Substitutions in a minibinder against a peptidase M15A domain

The target was a peptidase M15A C-terminal domain-containing protein from Betaproteobacteria, possibly a single domain of the full protein.

Target sequence: MTPRKPVPALLLRDYYMGRDKLYRSELTRELRANARDTLRRVNRLLRRAGMMRKVSSGWRPAAINAGVPGAAKGSRHLTCLAIDLEDRDGALDAWCLAHLDVLETLGLWLENPQATIGWCHLQTRPPRSGSRVFMP

Its binding site combined charged and polar side chains on strands with residues from nearby loops and helices. The binder was a helical miniprotein of 66 residues.

Starting binder sequence: DLFVTILRLLFDPDTRQEIQRQVYRELRRVEEEAAESGGGGSSEERREATYAELMLRAIAEALAAQ

A model of the two together, with the target as the first chain:
Amino acid sequence: MTPRKPVPALLLRDYYMGRDKLYRSELTRELRANARDTLRRVNRLLRRAGMMRKVSSGWRPAAINAGVPGAAKGSRHLTCLAIDLEDRDGALDAWCLAHLDVLETLGLWLENPQATIGWCHLQTRPPRSGSRVFMP
Amino acid sequence: DLFVTILRLLFDPDTRQEIQRQVYRELRRVEEEAAESGGGGSSEERREATYAELMLRAIAEALAAQ
């Protein structure tokens, strides 16, 4: 029996990216609860994939989102319901595509990896289409 | 302001990733318009659509390499 390699959990500080200090009044109790739930589901996914990933985008306060050209006004990052993970080799995206049943069980939806080359976007609410893998 | 935009592309992953999403949307739109035109468009229109697809793909790859 080969022991399983531990995968370090992503922490709230990784998800907030220091923005919780800069925009404290925007990070309501509801958003903090969302962030904990998002990380719970994502950490379960990463353990099953056996992968360690860095957060490239976590909570995106309104001012940060507004400053991004073309960013969606209703981005799930605004309310801590989405996360972007670095995925330079595309292995996490590929794993997710091969294990959509795991995403369904965990309540996660995947943005189409063709639109997210270099990162993996996961969210805890269905897209408008309802599809497990969705277009941006 | 071009200088500010370049700095954000270099140092702000949120900006880089959202611009890459926009390029993908545009690429998909161009591909869908080409498919709807099928073999009905002129050879010049097909060549222009192919060029647009190649340019958008190259931009997307450049953004991803950062």
């Amino acid at each position: 029996m080969t022991p399983r390699k531990p995968v370090p959990a992503l922490l709230l500080r990784d998800y907030y990216m220091g923005r919780d200090k800069l925009y404290r009044s925007e990070l309501t109790r509801e958003l903090r609860a969302n962030a904990r739930d998002t990380l719970r589901r994502v950490n379960r996914l990463l353990r099953r994939a056996g992968m360690m990933r860095k957060v490239s985008s976590g909570w995106r306060p309104a001012a940060i989102n507004a400053g991004v050209p073309g960013a969606a006004k209703g981005s799930r990052h605004l309310t801590c319901l989405a996360i972007d993970l670095e995925d330079r080799d595309g292995a996490l995206d590929a794993w997710c595509l091969a294990h959509l049943d795991v995403l369904e069980t965990l309540g996660l939806w995947l943005e189409n990896p063709q639109a997210t080359i270099g990162w993996c976007h996961l969210q805890t609410r269905p897209p408008r289409s309802g599809s497990r893998v969705f277009m941006p | 302001d071009l200088f500010v935009t370049i700095l954000r592309l270099l140092f702000d992953p949120d900006t880089r990733q959202e611009i890459q999403r926009q390029v993908y949307r545009e690429l998909r739109r161009v591909e869908e318009e080409a498919a709807e035109s099928g073999g009905g468009g002129s050879s010049e229109e097909r060549r222009e659509a192919t060029y647009a697809e190649l340019m958008l793909r190259a931009i997307a790859e450049a953004l991803a390499a950062q």

All structures and binding effects described here were computed, and none was measured.

At the start, the binder's second helix made most of the contacts. Binder D14 and E18 paired with target arginines, binder Q17 and R21 reached target D84, and binder Y24 lay against target Q114, A115, M135 and P136. Each variant was made from the best design so far, called the working design, and compared with it.

The first variant, A65P in the third helix, was predicted to bind worse. Binder A65 had no stable contact with the target, yet with proline the complex could not be placed reliably. Proline lacks a backbone amide hydrogen and may have disturbed the helix.

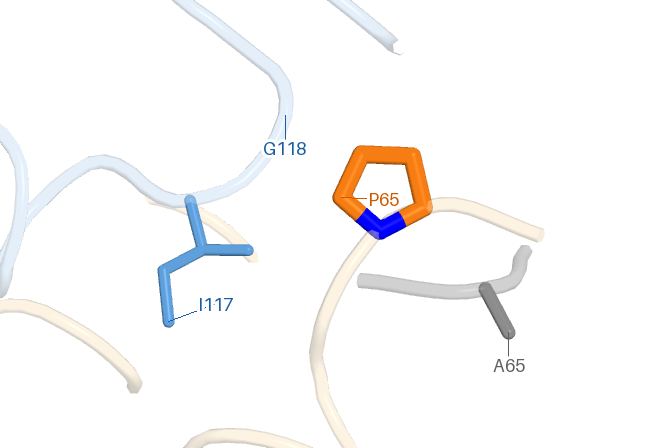
A65P near target I117 and G118, with the old side chain gray, the new one orange and target residues blue. Throughout, dashed lines are the polar contacts of just the one model drawn; the discussion ignores those that don't recur across predictions.

Next came Y24H, R28M and A64L together, and predicted binding was stronger. Binder H24 kept only the tyrosine's contact with target A115, M28 lay against target M135 as the arginine had, and L64 lost the alanine's contact with target I117. Meanwhile, binder R8 in the first helix traded a hydrogen bond to the backbone of target G67 for a salt bridge with target E86 and contact with the like-charged target R88. No single substitution could be credited, and all three entered the working design.

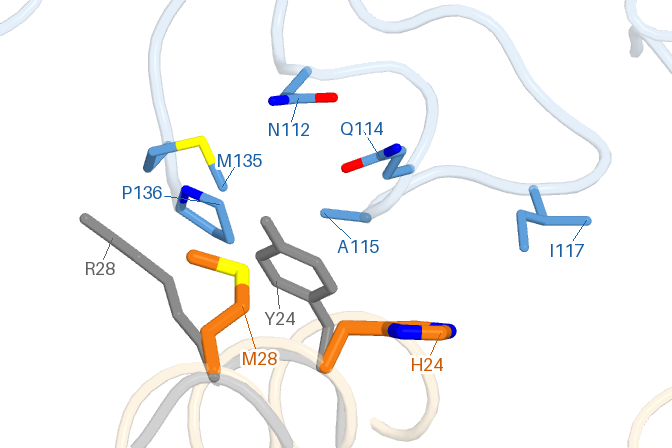
Y24H and R28M with target N112, A115, M135 and P136.

Q17V scored below that design. Binder Q17 had hydrogen-bonded to target S56 and D84 and rested against target W119, whereas the valine variant had no dependable binding geometry. A short, branched hydrocarbon cannot supply those hydrogen bonds, which probably mattered on this polar surface.

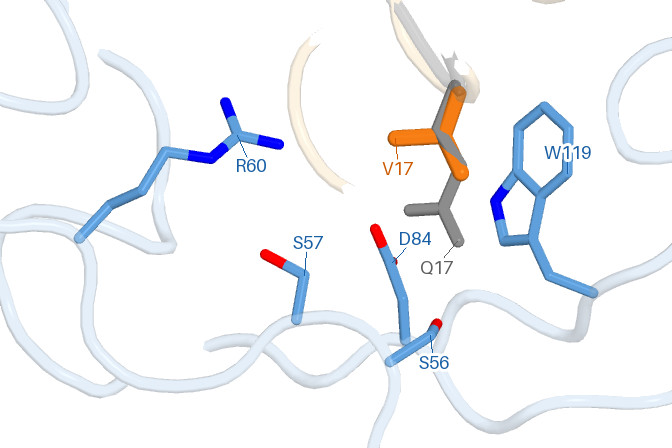
Q17V with target S56, D84 and W119.

Combining E18D, Q20S and A62L gave a far poorer predicted binder. Binder E18 had formed a salt bridge with target R60, Q20 had hydrogen-bonded to the backbone of target I117, and A62 had only grazed target P69. The new arrangement was uncertain. Shortening both polar side chains may have put their partners out of reach, though the leucine could also have contributed.

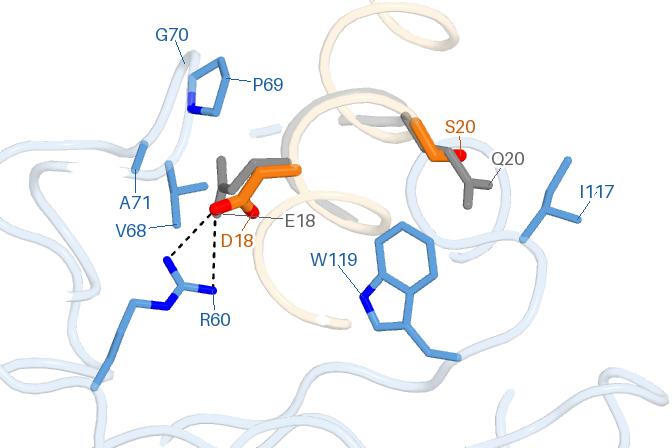
E18D and Q20S with target R60, V68, I117 and W119.

With Q17F, predicted binding was much weaker, and no reliable complex emerged. Like valine, phenylalanine cannot replace the glutamine's hydrogen bonds to target S56 and D84, and its rigid ring may also have crowded the site.

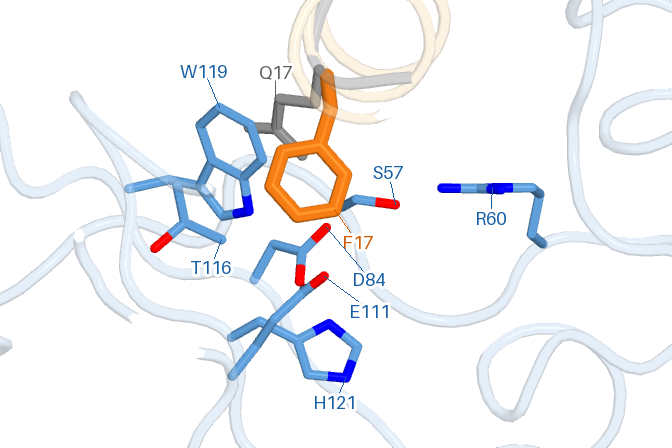
Q17F, overlaid on the earlier design's pose, with target S57, D84, W119 and H121.

H24F was predicted to strengthen binding and was carried forward. Where the histidine had touched only target A115, binder F24 lay against target Q114, A115, M135 and P136, although binder M28 lost its contact with target M135. The larger, nonpolar ring seemed a better cover for this mostly hydrophobic patch.

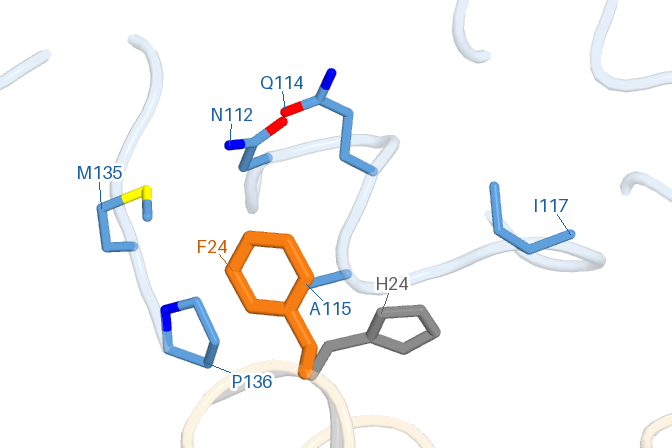
H24F with target Q114, A115, M135 and P136.

A variant carrying R16G, E18P and F24Y scored far below the new working design. It removed the side chains behind the salt bridges from binder R16 to target E86 and binder E18 to target R60, and its placement was unresolved. Glycine and proline both tend to destabilize helices, so the main binding helix may have suffered too. The tyrosine's share could not be separated.

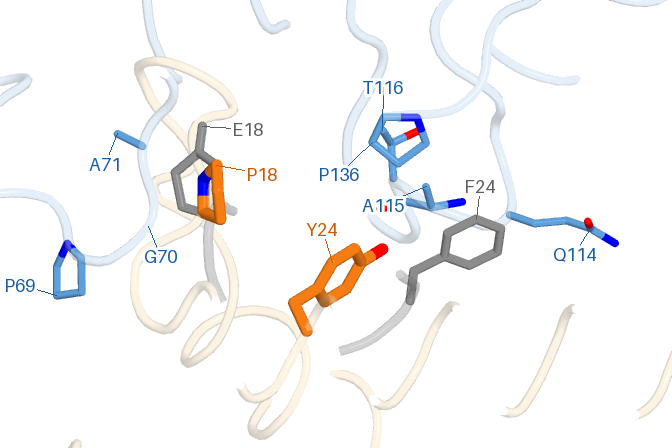
F24Y and E18P, overlaid on the earlier design's pose, with target P69, A71, Q114 and P136.

On its own, E18A was predicted to weaken binding. The glutamate had paired with target R60 and leaned on target V68 and A71, while alanine merely brushed target V68 and P69. Losing both charge and reach was the likely cost.

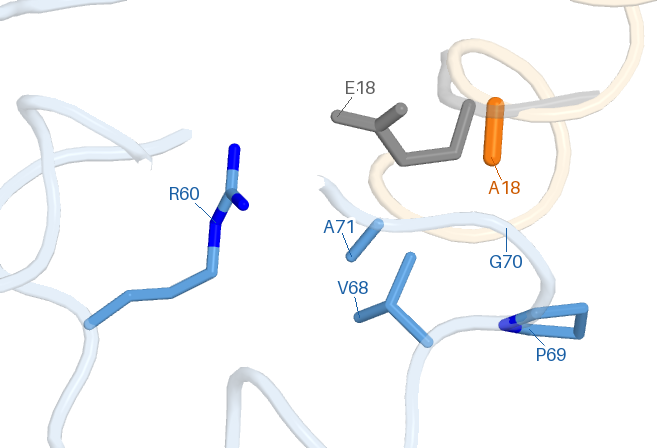
E18A with target R60, V68, P69 and A71.

D14E left predicted binding about the same, and the working design kept D14. Either acid formed salt bridges with target R19 and R60 and a hydrogen bond to target S57. This basic patch apparently tolerated the extra length when the charge was preserved.

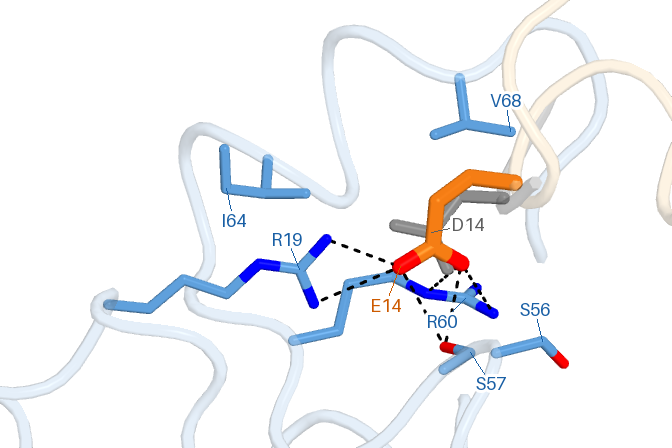
D14E with target R19, S57 and R60.

Together, D14H, T15S and F24Y were predicted to bind far worse, and the resulting pose was too uncertain to read. Histidine lacks the negative charge that had paired binder D14 with target R19 and R60, making it a plausible cause. Binder T15 had only skimmed target V68 and P69, but none of these substitutions was tested alone.

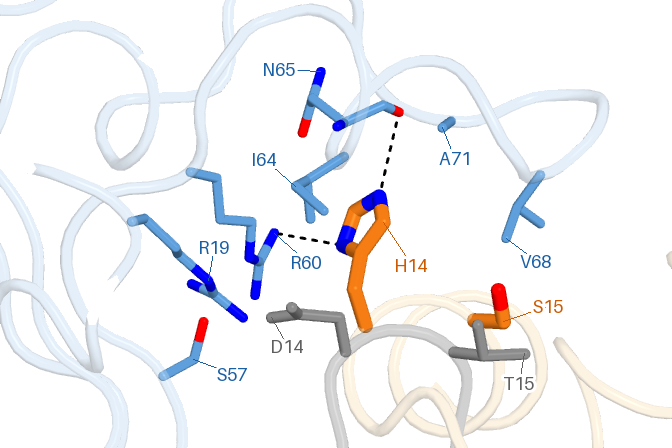
D14H and T15S with target R19, S57, R60 and V68.

The combination of R8S, D14P and F24Y was also a much poorer predicted binder. Binder S8 lost the arginine's contacts with target E86 and R88, and P14 touched target V68 in place of the aspartate's polar network. The salt bridge from binder R16 to target E86 and the hydrogen bond from binder Q17 to target D84 also disappeared. Binder Y24 kept the ring's packing and added hydrogen bonds to target N112 and Q114, suggesting that the damage lay mainly elsewhere.

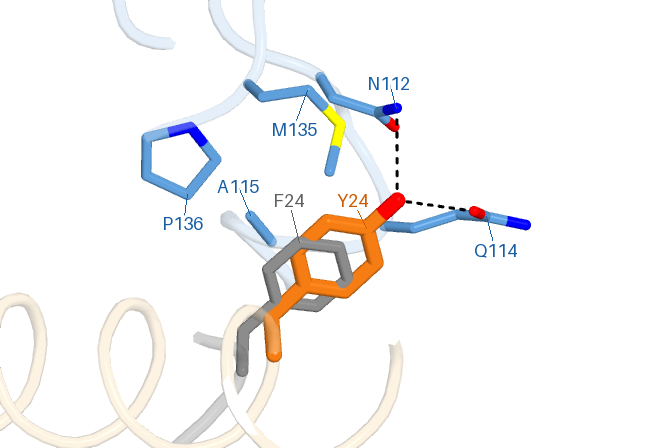
F24Y with target N112, Q114, A115, M135 and P136.

Q20F scored far below the working design. Binder Q20 had hydrogen-bonded to the backbone of target I117 while lying against target W119, and the variant could not be positioned with confidence. An aromatic ring might seem a natural neighbor for tryptophan, but the lost hydrogen bond or the added bulk probably outweighed any benefit.

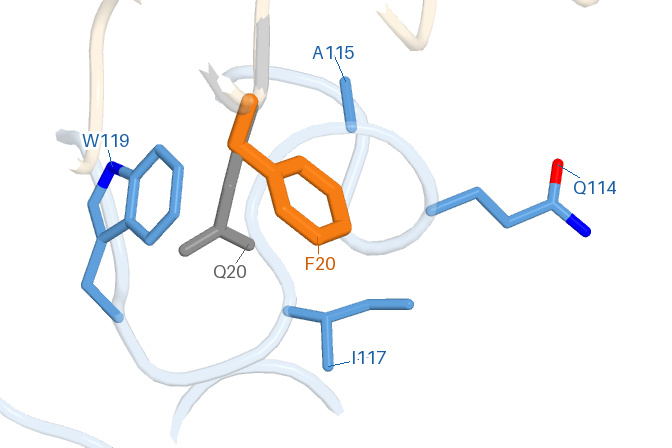
Q20F with target Q114, A115, I117 and W119.

Predicted binding was much weaker with E18I. Isoleucine sat against target V68, G70 and A71, and binder T15 gained firmer contact with target V68, but the salt bridge to target R60 was gone. Nonpolar contact with this loop appeared to be a poor exchange for the glutamate.

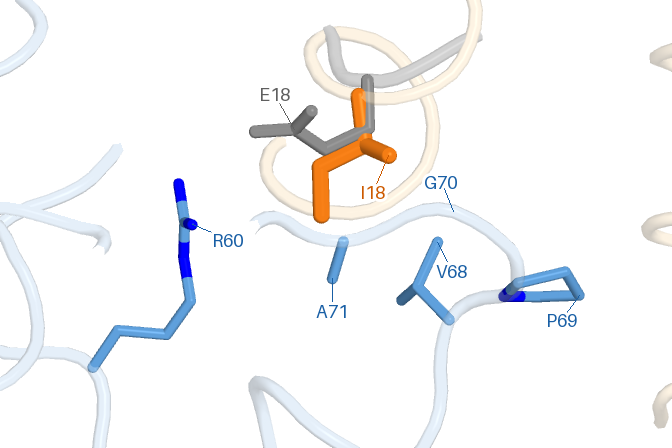
E18I with target R60, V68, G70 and A71.

R8Q, F24Y and A65G, made together, produced a far poorer predicted binder. Binder Q8 held none of the arginine's contacts with target E86 and R88, and G65 lost the alanine's faint touch on target P69. Binder Y24 kept the ring contacts and hydrogen-bonded to target N112. The missing arginine and a helix loosened by glycine were both possible causes.

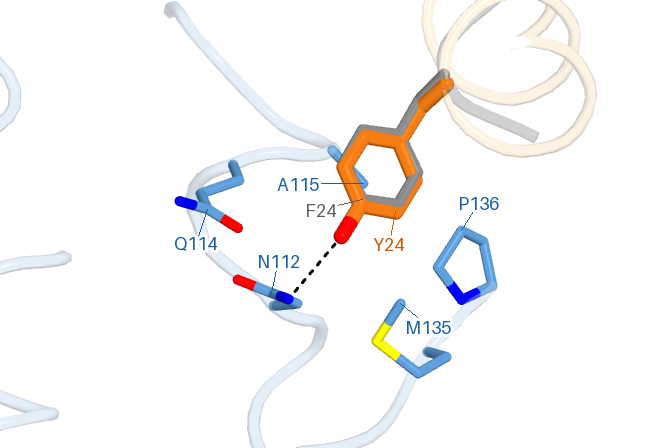
F24Y beside target N112, Q114, A115, M135 and P136.

Q17K was predicted to bind better and joined the working design. Lysine kept the hydrogen bond to target S56 and the packing against target W119, and it formed a salt bridge with target D84. Binder R21 gave up its own bridge to that aspartate but also ceased to sit near the like-charged target R60, while binder R16 lost its bridge to target E86. A flexible chain with a positive tip seemed to suit this acidic spot, consistent with the poorer results for valine and phenylalanine.

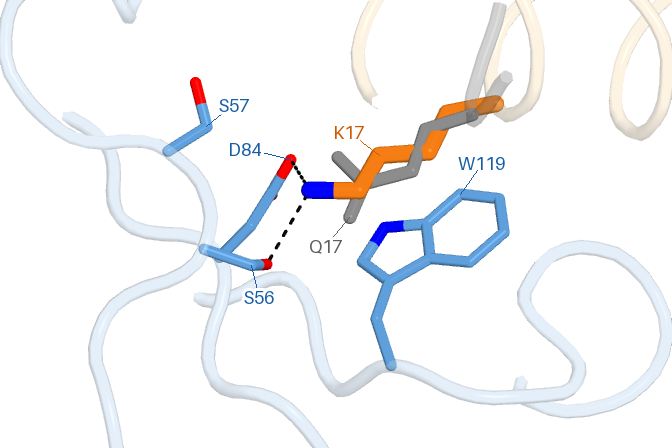
Q17K with target S56, S57, D84 and W119.

In this new background, A65P was predicted to weaken binding greatly. Neither residue made lasting contact with the target, so the effect was presumably indirect. Binder R8 lost its contacts with target E86 and R88, binder R21 again approached target R60, and binder Q22 gained a hydrogen bond to the backbone of target P69. A distorted third helix may have shifted how the binder sat.

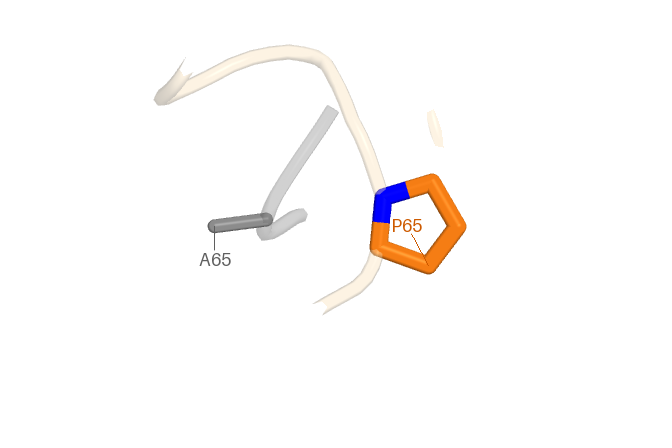
A65P, with the old binder overlaid on the new pose and no target residue close enough to draw.

R8K scored far below the working design. Despite keeping the positive charge, lysine made no persistent contact, whereas arginine had bridged to target E86 and lain against target R88. Arginine's flat guanidinium group can pair with a carboxylate while stacking on another arginine, which may explain why charge alone was insufficient.

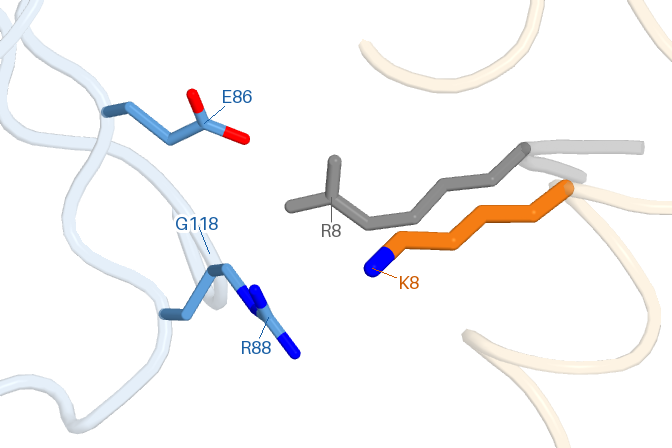
R8K with target E86, R88 and G118.

E18I, now made alongside K17, was predicted to bind worse. In this working design binder E18 lay against target V68, G70 and A71 without a steady salt bridge to target R60, and isoleucine retained only the V68 contact. Having no bridge to lose may explain why the penalty was smaller than before.

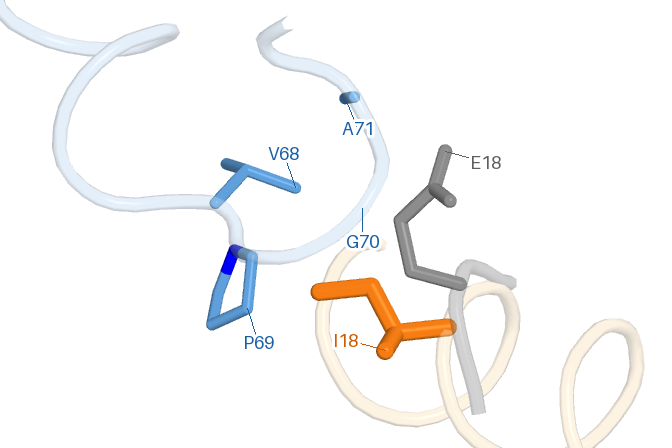
E18I with target V68, P69, G70 and A71.

The best design overall carried Q17K, Y24F, R28M and A64L relative to the start. It was a far better predicted binder than the starting sequence, with a confidently modelled interface.

Final binder sequence: DLFVTILRLLFDPDTRKEIQRQVFRELMRVEEEAAESGGGGSSEERREATYAELMLRAIAEALLAQ

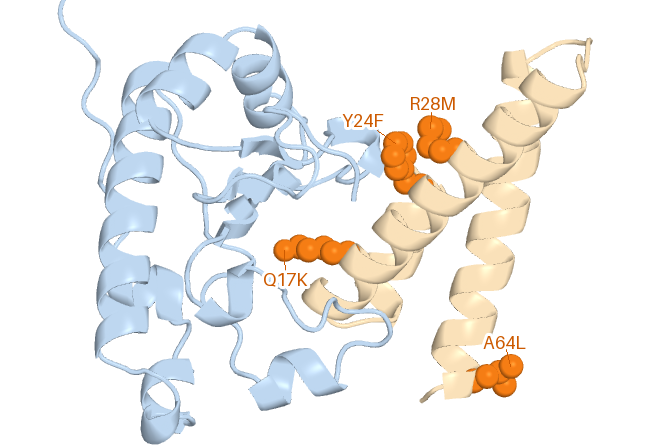
The final complex, with the target pale blue, the binder pale orange and side chains that differ from the start as orange spheres.

For this target, the predictions favored a helix presenting an acid at binder position 14 for target R19 and R60, a lysine at 17 for target D84, and a glutamine at 20 for the backbone of target I117. They preferred glutamate at 18, beside the target loop from V68 to A71, and phenylalanine over histidine at 24, on the patch around target M135 and P136. Tyrosine covered that patch too, but was never compared with phenylalanine in isolation. Outside that helix, position 8 called for arginine next to target E86 and R88. Binder R21 contacted target E111, W119 and H121, though no variant tested it.

The predictions argued against nonpolar replacements at binder positions 17, 18 and 20, and against treating lysine as interchangeable with arginine at 8. Every variant that put proline or glycine into a helix also scored below its working design, even when the position lay away from the interface.